User: How can a small helical binder cover a site where oily side chains sit beside acidic ones that are costly to bury? The target is YnaB, an uncharacterized Bacillus subtilis protein.

Target: MEDATFHFKDPASPQEISDIEQKLGVTFPNDYKEFLLQHNGMEMFDGIEILSLEGIIEYNEVQDFPEGYVLIGYHFDGRYVIDTNKSKNGLGYMLYLDSIDDIEDAINLDSNFEIWFDMLVSLNGTKYWEVNPNLQEYYKLVSE

Starting binder: SNARKTRFQQITDHMQKISDLYARLSKGFSPEQKRELFKRISQFIKENPEIFGSEDPEIRRSALTEAITNIAAQL

Reply: It must balance hydrophobic packing against the needs of polar groups. All structures and outcomes here are computed, not measured. Each mutant is built on and compared with the template, the best design so far.

User: I'm curious whether I18Y, R35K and E55I leave the target bound more firmly.

Reply: No, less firmly by prediction, so the template stays. Binder Tyr18 meets target Val121 instead of Phe6 and Phe45, and binder Lys35 loses arginine's salt bridge to target Glu2. Either loss may outweigh binder Ile55's new contact with target Tyr138.

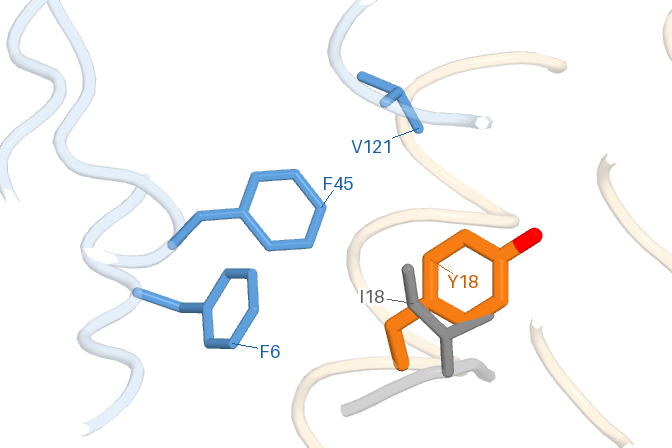
I18Y, with the old side chain gray, the new orange, and target Phe6, Phe45 and Val121 blue. The close-ups each come from a single predicted structure, whose polar contacts are dashed; a bond that most other predictions lack is treated as absent in the text.

User: True or false: I18T, G53I and L64Q weaken binding.

Reply: False; predicted binding is about equal, and the template stays. Binder Thr18 largely loses the aromatic contacts, while binder Gln64 gains hydrogen bonds to target Asn124 and the Val121 backbone. Binder Ile53 meets target Met119 and Tyr138. Gains and losses may cancel.

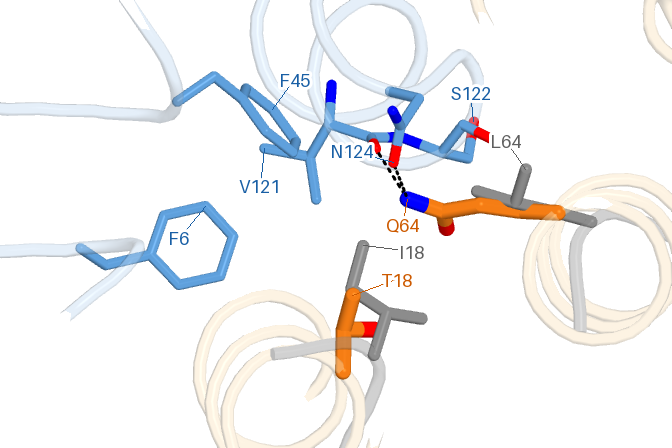
L64Q and I18T with target Phe6, Phe45, Val121, Ser122 and Asn124.

User: Where does the I18V, G53K mutant land relative to the template?

Reply: Far below it in the predictions. The binder's shorter Val18 keeps target Phe6 but loses Phe45. Binder Lys53 lies against target Leu135 and Tyr138, its backbone hydrogen bond moving from Tyr139 to Tyr138. These contacts hardly explain so large a drop.

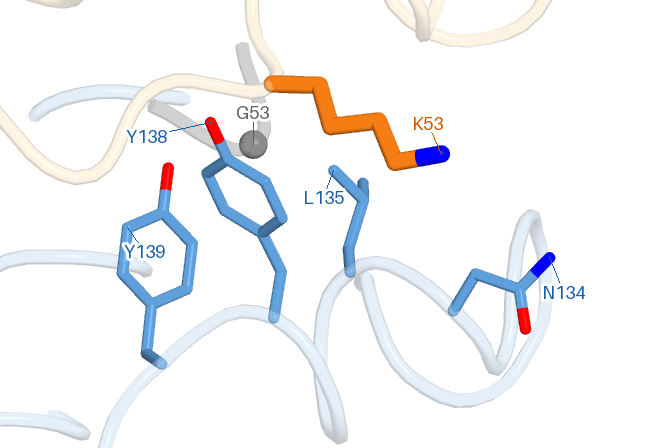
G53K with target Leu135, Tyr138 and Tyr139.

User: After F38N, G53F and R61Y, is binding more or less avid?

Reply: Less avid, predictions suggest, so none is kept. Binder Phe53 gains broad contact around target Leu123 and Tyr138, but binder Asn38 only grazes the target's N-terminus, which phenylalanine covered. Binder Tyr61 trades a salt bridge with target Asp118 for hydrogen bonds, and binder Ile18 loses its aromatic partners.

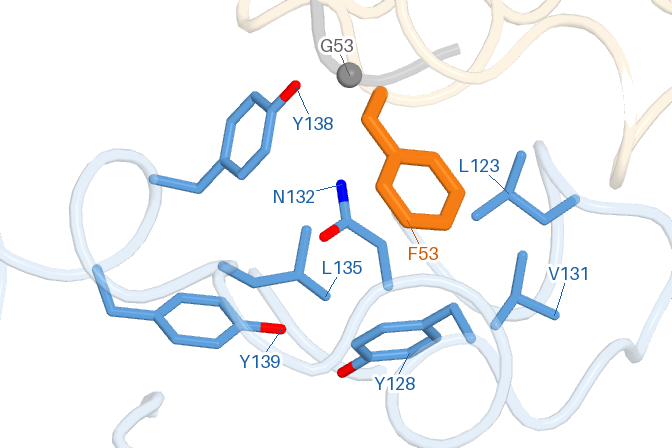
G53F with target Leu123, Tyr128, Val131, Leu135 and Tyr138.

User: Do T12L and I41V leave the target held more firmly?

Reply: Yes, more firmly as modelled, and this mutant becomes the template. Binder Thr12 touched only target Phe117; leucine also reaches Phe35, Gln38 and His39. Binder Val41 keeps isoleucine's contact with target Asn124. Leucine plausibly suits this aromatic patch better than a short polar residue, though neither replacement is tested alone.

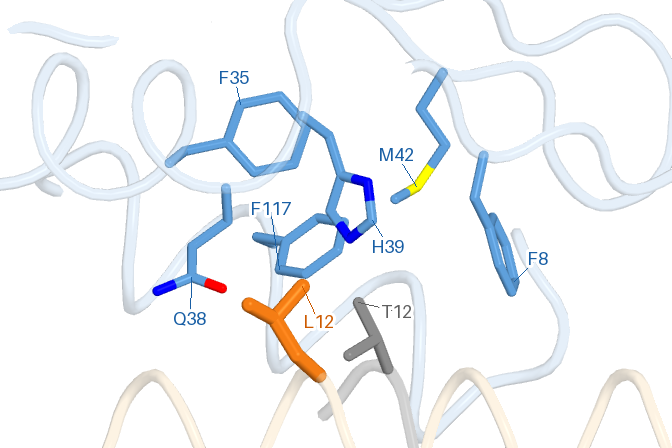
T12L with target Phe35, Gln38, His39 and Phe117.

User: True or false: with F8S, I18F and Y22M, the binder no longer binds as well.

Reply: True; predicted binding is far weaker, and the template stays. Binder Phe8 lay against target Phe35, Phe113 and Phe117, while binder Tyr22 hydrogen-bonded to target Asn124. Losing that hydrophobic bulk and hydroxyl could matter, but the mutant cannot be placed reliably, so its contacts are unknown.

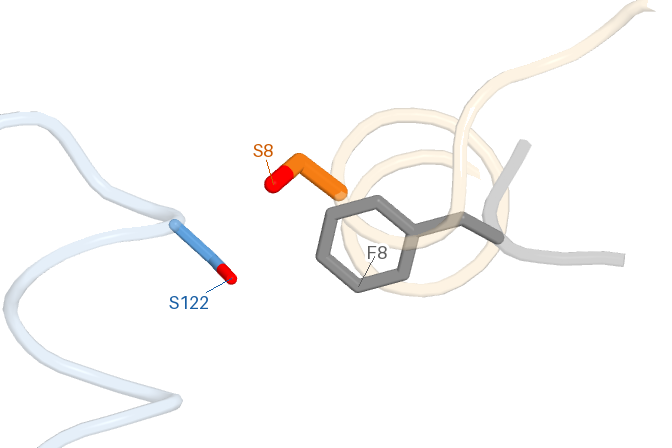
F8S, with the old binder laid onto the new pose, and target Ser122.

User: Where do R7M, I11Y and L64T put the design?

Reply: Far below the template, by prediction. Binder Met7 cannot keep the salt bridge to target Glu114. Binder Tyr11 hydrogen-bonds to that glutamate but loses target Val121, and binder Thr64 loses target Asn124. The pose shifts, taking binder Phe8 off target Phe113 and Phe117, which suggests a poorly seated first helix.

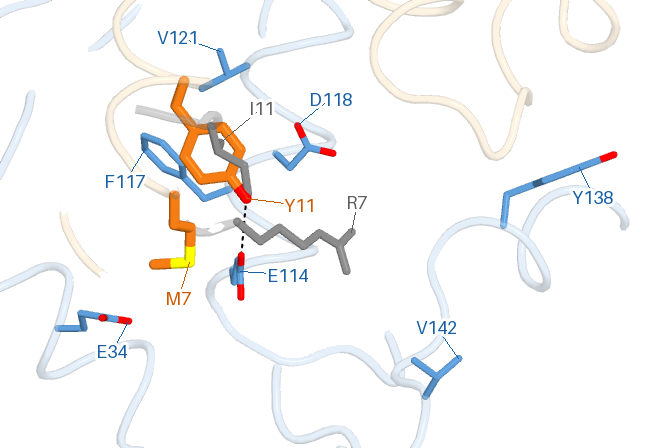
I11Y and R7M with target Glu34, Glu114, Phe117, Asp118 and Val121.

User: After M15L, F38N and A63G, does it bind more or less avidly?

Reply: Slightly more avidly in the model, making this the template. Binder Leu15 keeps methionine's hydrophobic partners and adds target Met42 and Phe117, perhaps fitting more snugly. Binder Asn38 exchanges broad packing for hydrogen bonds to target Asn124 and the Glu2 backbone, unlike in the earlier F38N mutant. Binder position 63 makes no lasting contact either way.

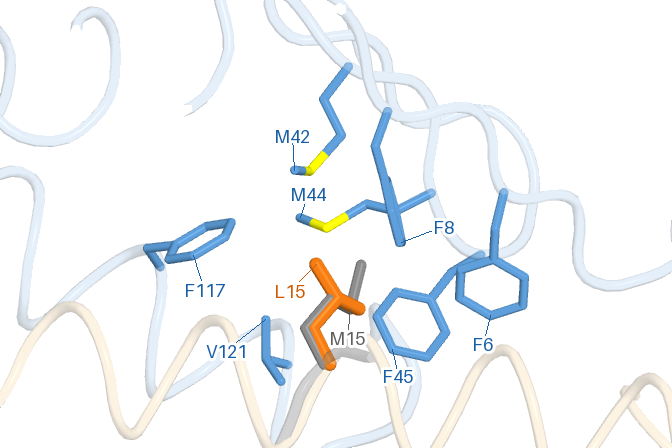
M15L with target Phe6, Phe8, Met42, Met44, Phe45 and Phe117.

User: I'd like to know whether T6S, F8I and Q16Y give a firmer hold.

Reply: Yes, a slightly firmer predicted hold, and all three join the template. Binder Tyr16 keeps glutamine's contact with target Phe8 and adds packing and a hydrogen bond with target His39. Binder Ile8 loses target Phe117 but retains Phe35 and Phe113, so a ring seems unnecessary there. Binder Ser6, like threonine, just brushes target Glu34.

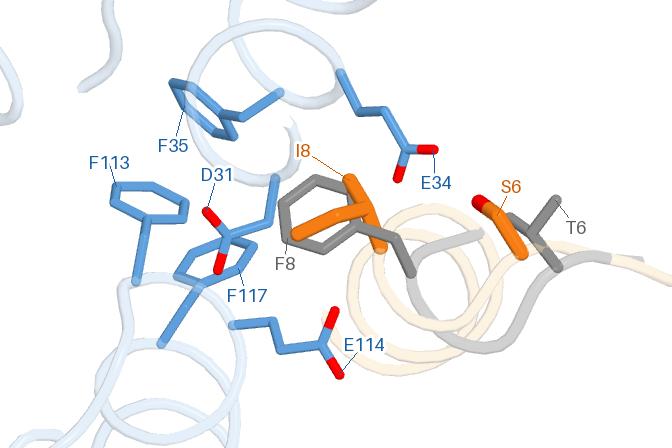
F8I and T6S with target Glu34, Phe35, Phe113 and Phe117.

User: True or false: R7N, I11K and L15I loosen binding.

Reply: False; computed binding is similar, so the template stays. The salt bridge to target Glu114 passes from binder Arg7 to Lys11, possibly compensating. Binder Ile15 loses target Met42 and Phe45 but keeps its other hydrophobic neighbours.

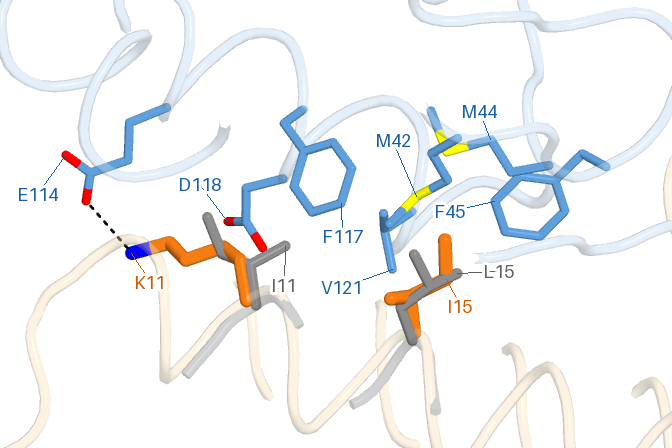
L15I and I11K with target Met42, Phe45, Glu114 and Phe117.

User: Where does the I18F, G53H, R60L mutant land?

Reply: On par by prediction, and it is not kept. Binder Phe18 moves from target Phe45 to Val121, and binder His53 touches target Asn132. Binder Leu60 loses the salt bridge to target Asp118, but binder Arg7 gains one there, perhaps covering the loss.

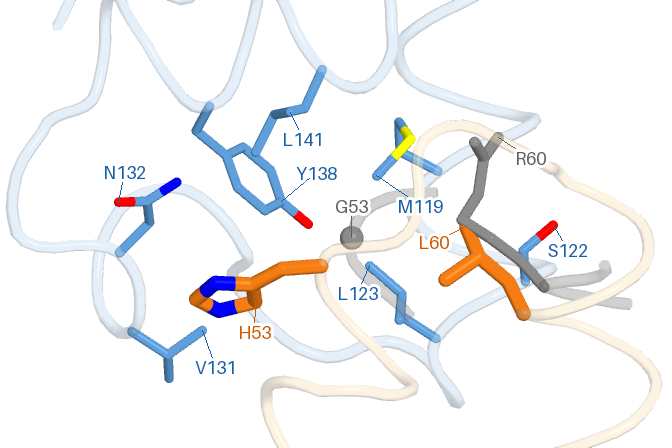
R60L and G53H with target Ser122, Asn132 and Tyr138.

User: After Q9H and R35K, is binding more or less avid?

Reply: Apparently neither; predicted binding looks unchanged, and the template stays. Binder His9 gains a hydrogen bond to target Gln38, and binder Lys35 a salt bridge to target Glu2. Binder Arg60 loses its bridge to target Asp118, which may offset them.

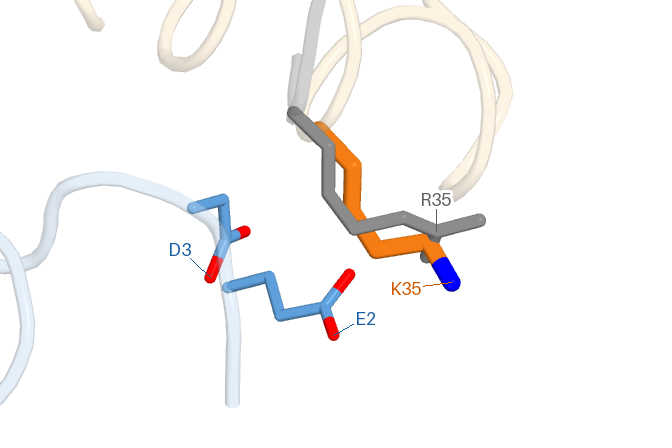
R35K with target Glu2 and Asp3.

User: I wonder whether K34R and S42N hold the target more firmly.

Reply: No, about as firmly in the model, so neither is kept. Binder Arg34 touches target Asp3 as lysine did. Binder Asn42 preserves serine's hydrogen bond to target Asn124 and adds contact with Thr126, leaving the chemistry much the same.

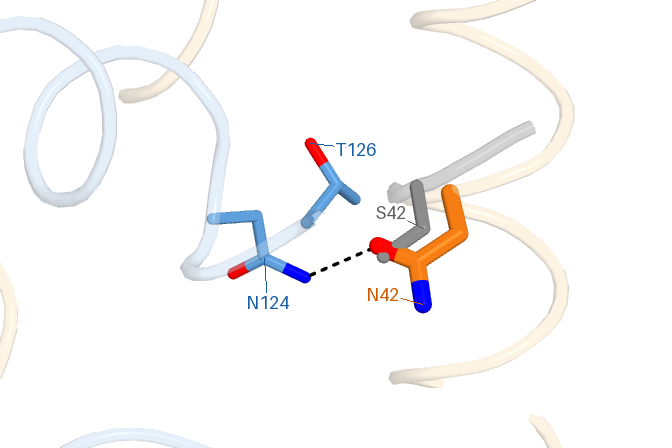
S42N with target Asn124 and Thr126.

User: True or false: the S42K, R60V, R61Y mutant binds less well.

Reply: False; it is expected to bind about as well, and the template stays. Binder Lys42 swaps a hydrogen bond to target Asn124 for a salt bridge to Asp46. Binder Val60 and Tyr61 give up bridges to target Asp118, which again pairs with binder Arg7, possibly compensating.

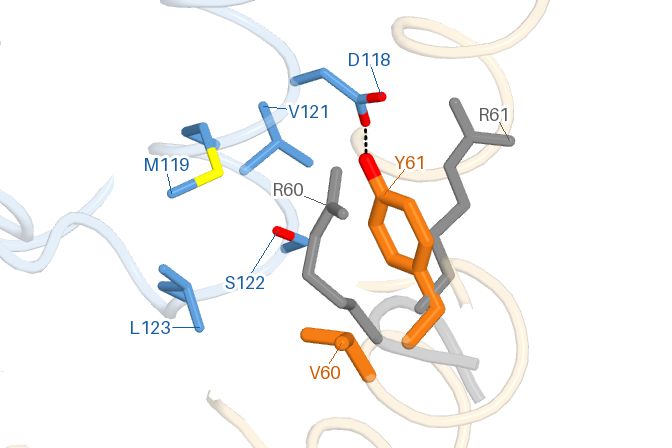
R60V and R61Y with target Asp118, Val121 and Ser122.

User: Which design is best overall?

Reply: The template carrying T6S, F8I, T12L, M15L, Q16Y, F38N, I41V and A63G, predicted to bind far better than the start: SNARKSRIQQILDHLYKISDLYARLSKGFSPEQKRELNKRVSQFIKENPEIFGSEDPEIRRSGLTEAITNIAAQL

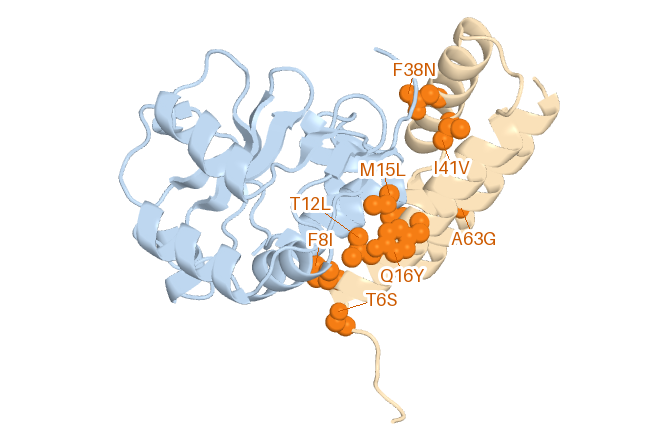
The final complex, target pale blue and binder pale orange, with side chains changed from the start as orange spheres.

User: What does this target want from a binder?

Reply: The predictions favor an aliphatic face on the binder's first helix, with Ile8, Ile11, Leu12 and Leu15 covering the target's phenylalanine-rich patch. Around it, binder Tyr16 hydrogen-bonds to target His39, and binder Tyr22, Asn38 and Ser42 to target Asn124. Target Glu114 and Asp118 seem to prefer positive partners, here binder Arg7, Arg60 and Arg61, though the supplying position can vary.

The predictions disfavor combinations that strip hydrophobic bulk from binder position 8 or unseat the first helix, as well as I18V with G53K. Because every mutant combines replacements, each position's preference remains an inference.